The target is arginine decarboxylase from Methanonatronarchaeia.

Target sequence: MNYEPKKIALVSGTGEAKEPLNAYDRALSQAGIGDLNLITVSSILPENCEITREPDIKPGSFTPTVIAKKTSNKKHVISAAITIAECKEGIGLICEHSSSTTKKKTINKSIEMVEKMAKDRNKKIKKIHVESEQLKPDQYGAVVAAAVFMQR

Starting minibinder sequence: NDDEGDGGKPLNEPEKKEDEQALVLSLSNLQEIVDIYLAKKAAGDPSATADRKQRAQTKARRTLQQIKDLGSDSPTLKTVTAKIEQILAELAQ

All structures and binding effects described here are predictions rather than measurements, so they may be mistaken.

## Candidate 1: E4Q

The swap E4Q removes a negative charge from a loop near the binder's N-terminus, and predicted affinity stays about the same. Neither side chain makes a lasting contact with the target, which probably explains the indifference. Elsewhere, binder R62 gains a hydrogen bond to target T14, with no evident benefit. The starting design remains the best design so far.

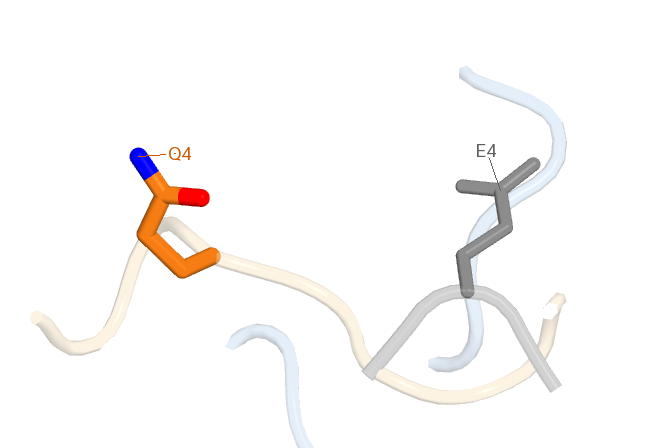
E4Q, with the old side chain in gray and the new one in orange; target residues, blue in close-ups, are too distant to be drawn here. Throughout, dashed lines are the polar contacts of just the one model drawn; only those that persist from model to model count as bonds in the text.

## Candidate 2: R55S and Q66D

With R55S and Q66D, both in helix 2, the modelled interaction gets weaker, and neither swap is kept. Binder R55 lies against target Q30 and G32 and forms a salt bridge with target E54, whereas serine offers only a hydrogen bond to the Q30 backbone. Binder Q66 hydrogen-bonds to target K103 and E133 and rests on Q134; the shorter aspartate only pairs with K103. The binder also shifts on the target. Lost reach is a plausible cause, though the two swaps cannot be separated here.

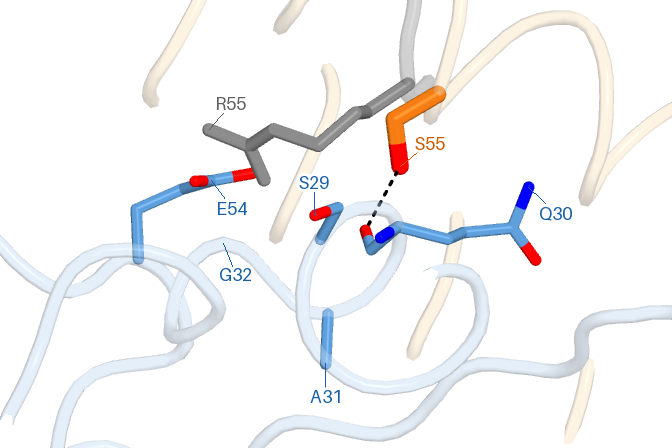
R55S beside target Q30, G32 and E54.

## Candidate 3: L23V and I33F

This candidate combines L23V and I33F in helix 1. Predicted affinity falls sharply, and the pair is dropped. Beforehand, binder L23 only grazes target K103, while binder I33 sits against target E54. Afterwards the binder cannot be placed reliably, so there are no new contacts to interpret. A phenyl ring may be too bulky for position 33, but valine, which favors helices less than leucine does, could also contribute.

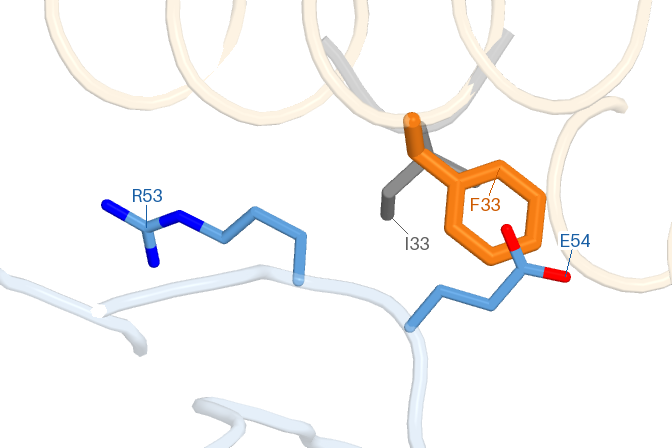
I33F with target R53 and E54.

## Candidate 4: N29D and Q66N

N29D in helix 1, together with Q66N in helix 2, comes out far behind in the prediction and is discarded. Binder N29 normally hydrogen-bonds to target R53, E131 and the backbone of V130. Aspartate lacks the amide's hydrogen-bond donor and would bring a negative charge near E131. Asparagine at binder position 66 may meanwhile fall short of target K103 and E133. Both explanations are tentative, since the swaps come together and yield no trustworthy bound arrangement.

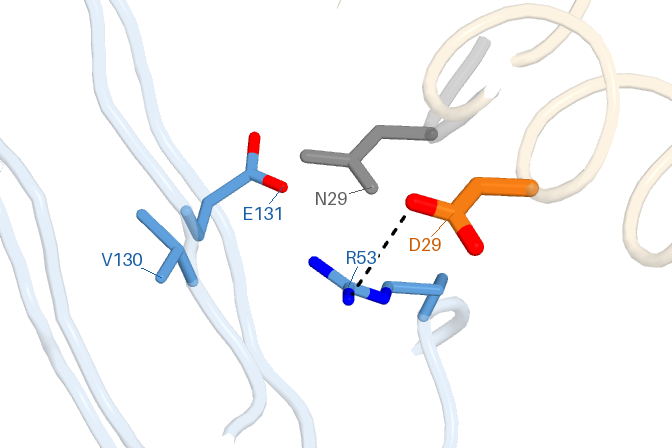
N29D with target R53, V130 and E131.

## Candidate 5: I33V and T58V

When I33V in helix 1 is paired with T58V in helix 2, predicted affinity rises. Binder V33 keeps the contact with target E54 and adds one with R53. Binder V58 lies against target Q30 as threonine does, with a methyl group in place of the hydroxyl. The hydrogen bond from binder R62 to target T14 also appears again. Compact nonpolar side chains may fit well against the carbon stems of these polar target residues, although neither swap can take the credit alone. Both are carried forward in the new best design so far.

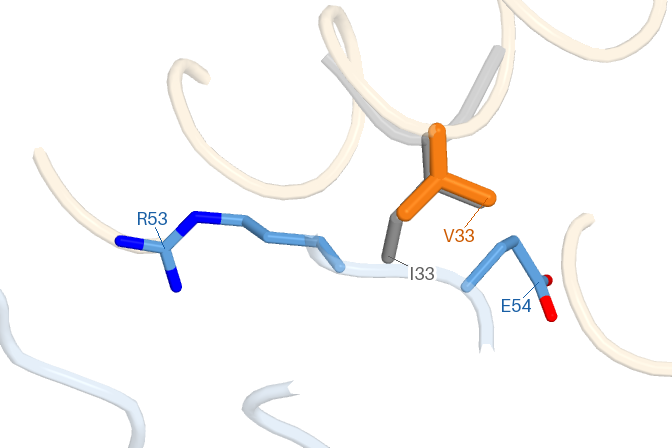
I33V next to target R53 and E54.

## Candidate 6: V58L

V58L enlarges the new valine in helix 2, and the swap is predicted to be damaging. Valine rests against target Q30, while leucine hardly reaches it despite its extra carbon. Threonine and valine both branch right next to the backbone and both make this contact, which suggests that shape matters more here than added hydrophobic bulk. The binder keeps V58.

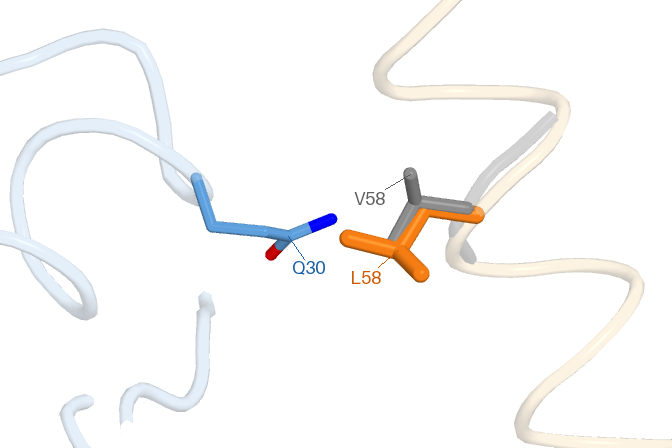
V58L beside target Q30.

## Candidate 7: D6S and A22E

The swaps are D6S in the N-terminal loop and A22E in helix 1. The modelled interaction gets much weaker, so both are left behind. Binder D6 forms a salt bridge with target K105, and serine finds no stable partner. Binder A22 nestles against target K103 and K104, whereas glutamate touches only K104 and forms no salt bridge with either lysine. Binder L25 also loses its contact with target V130. The cause could be the missing charge pair, crowding where alanine fits, or both.

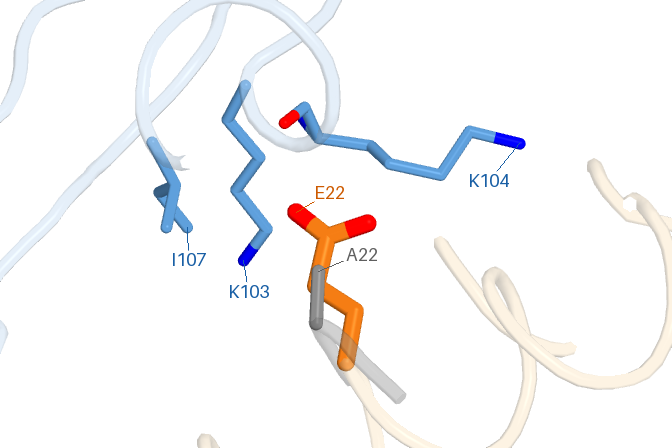
A22E with target K103, K104 and I107.

## Candidate 8: E4W and R62F

Two aromatic swaps, E4W in the loop and R62F in helix 2, leave predicted affinity essentially level. Binder E4 only brushes target S100, and tryptophan makes no persistent contact. Binder R62 forms a salt bridge with target E133 and hydrogen bonds to T14 and the Q134 backbone. Phenylalanine instead lies across those residues and target L135, while binder K59 loses its salt bridge to target E131. Either the new packing compensates or those polar contacts contribute little overall. The best design so far is unchanged.

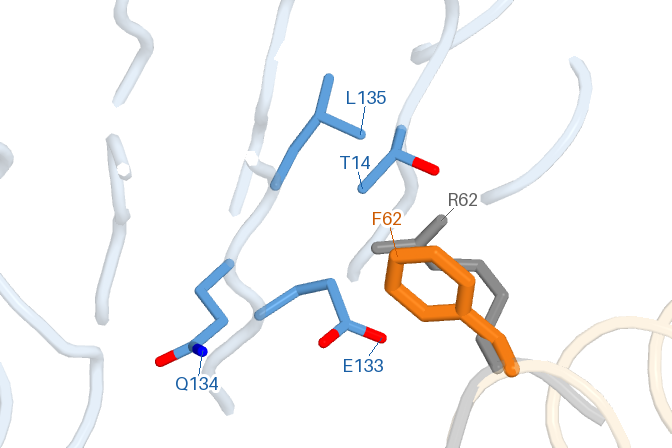
R62F with target T14, E133, Q134 and L135.

## Candidate 9: E4D and Q66E

Combining E4D with Q66E is predicted to be tolerated, without a gain, so neither is adopted. Binder D4 has no steady partner. Binder E66 stays against target Q134 and forms a salt bridge with K103, but it also sits near the negative charge of target E133, so attraction and repulsion may cancel. Glutamate preserves glutamine's length, unlike the aspartate and asparagine tried earlier. This hints that reach matters at position 66, although every swap there comes with a second change.

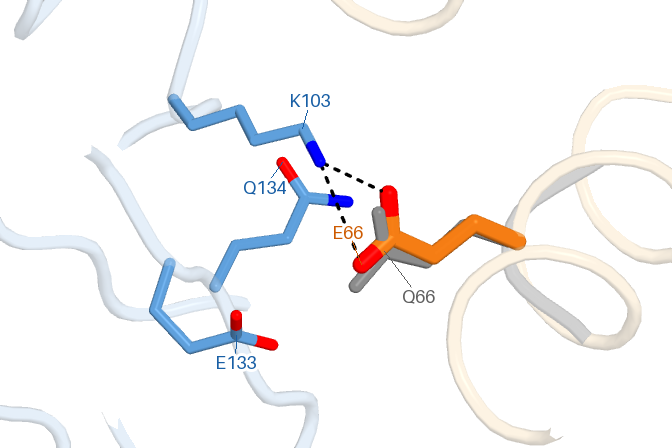
Q66E among target K103, E133 and Q134.

## Candidate 10: R62S

On its own, R62S comes out about even in the prediction and is not carried forward. Serine gives up arginine's bonds to target T14, E133 and Q134, retaining only a glancing touch on E133. The lost contacts would suggest a penalty, yet none appears. Together with the phenylalanine result, this implies that binder R62 adds little net affinity in the model, perhaps because water satisfies exposed polar groups nearly as well.

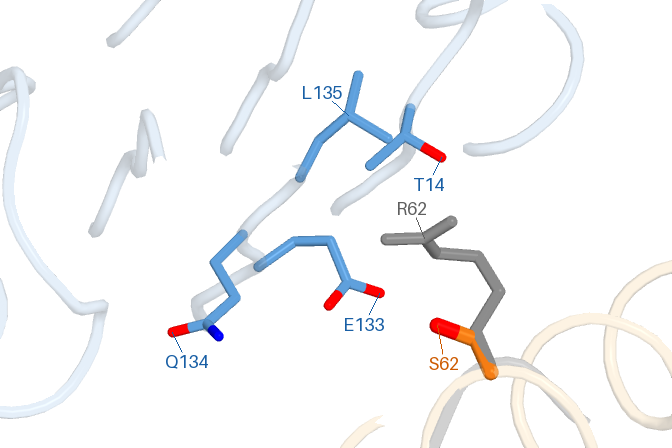
R62S facing target T14, E133, Q134 and L135.

## Candidate 11: E4H

E4H puts histidine in the N-terminal loop, and the modelled interaction is about as strong as before. Glutamate's faint contact with target S100 disappears, and nothing lasting replaces it. Glutamine, tryptophan, aspartate and histidine all appear here in candidates with little predicted change, as expected of a position at the margin of the interface. The binder retains E4.

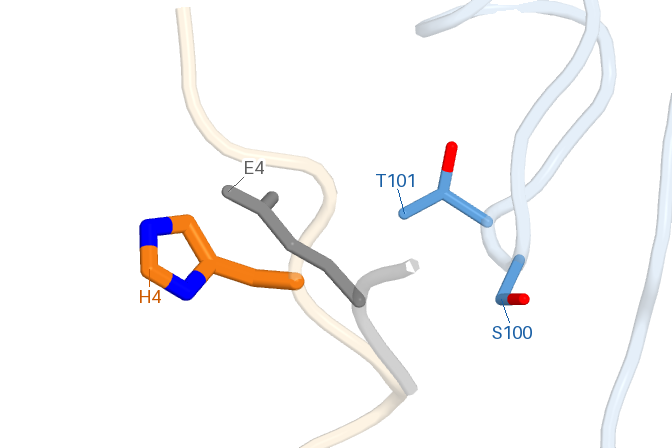
E4H near target S100 and T101.

## Candidate 12: D19N

D19N replaces an acid in helix 1 with its neutral amide, and the candidate comes out ahead in the prediction. Binder D19 only skims target T102 and K104, whereas asparagine settles against T102. The binder's loop also engages: D6 gains a backbone-to-backbone hydrogen bond with target S100 and a hydrogen bond to T101, and binder G7 pairs its backbone with that of target V77. Removing the charge may let the acidic loop lie closer to the target, so part of the benefit could be indirect. N19 joins V33 and V58 in the best design so far.

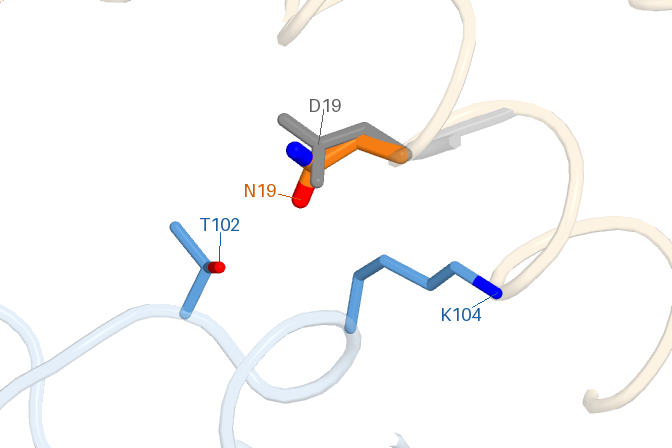
D19N with target T102 and K104.

## Candidate 13: E15K

With the charge reversal E15K in helix 1, predicted affinity falls steeply. Binder E15 forms a salt bridge with target K105, while lysine holds no stable contact and would be repelled by that partner. The newly gained hydrogen bonds from binder D6 and G7 vanish too. An acid at position 15 therefore seems both to match the target's positive charge and to help keep the loop seated. E15 stays.

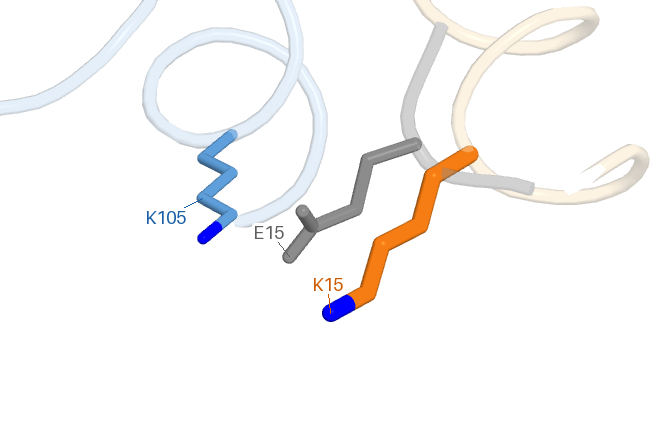
E15K beside target K105.

## Candidate 14: R55V

The single swap R55V in helix 2 makes the modelled interaction weaker and is not kept. In the best design so far, binder R55 lies along target Q30 and G32 and hydrogen-bonds to Q30 through its backbone; valine scarcely meets Q30. Other contacts rearrange, and although some are gained, binder K59 loses a salt bridge to target E133 and binder R52 loses its hydrogen bond to the target P55 backbone. As with serine earlier, a short side chain seems unable to cover the surface that arginine spans.

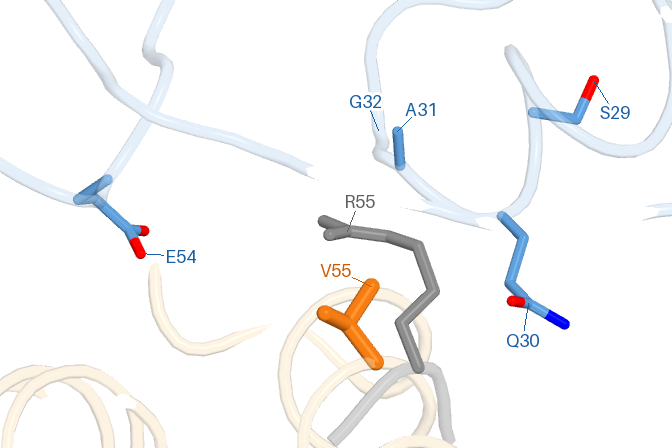
R55V with target Q30, G32 and E54.

## Candidate 15: E18N

E18N shortens and neutralizes a side chain in helix 1, and it comes out behind in the prediction. Both residues rest against target K104, so the contacts do not explain the difference. Glutamate might offer longer-range attraction to the nearby target lysines, and it generally supports a helix better than asparagine does. The binder keeps E18.

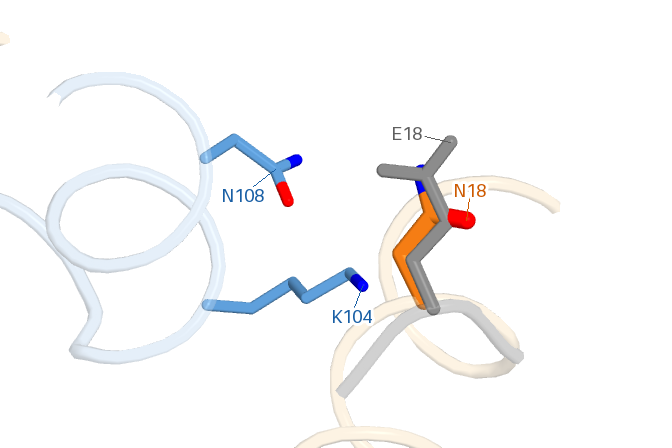
E18N near target K104 and N108.

## The final design

The best design overall is candidate 12, which carries D19N, I33V and T58V. It comes out far ahead of the starting design in the prediction, and its interface is modelled with confidence.

Final sequence: NDDEGDGGKPLNEPEKKENEQALVLSLSNLQEVVDIYLAKKAAGDPSATADRKQRAQVKARRTLQQIKDLGSDSPTLKTVTAKIEQILAELAQ

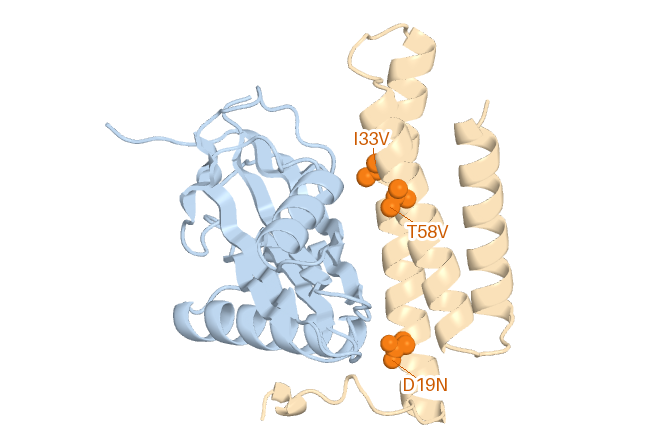
The whole final complex, with the target in pale blue, the binder in pale orange and the side chains that differ from the start as orange spheres.

## What this target wants from a binder

Around target T102 to K105, the predictions favor glutamates at binder positions 15 and 18, but neutral asparagine at 19. Acids need careful placement even beside this run of lysines. Binder D6, which pairs with target K105, and the small A22 are also worth keeping, though they are changed only together.

Near target R53, E131 and Q30, the favored combination is a hydrogen-bonding amide at binder position 29, compact valines at 33 and 58, and a long arginine at 55. At binder position 66, glutamine or the equally long glutamate reaches target K103 and Q134. The evidence for 29, 33 and 66 comes from paired swaps. Binder E32, R52 and K59 supply modelled salt bridges whose importance is untested, while positions 4 and 62 accept very different side chains.

The predictions argue against a positive charge at binder position 15, asparagine at 18, a short side chain at 55 and leucine at 58. With less certainty, they also disfavor losing the acid at 6, adding one at 22 or 29, placing an aromatic ring at 33 and shortening 66.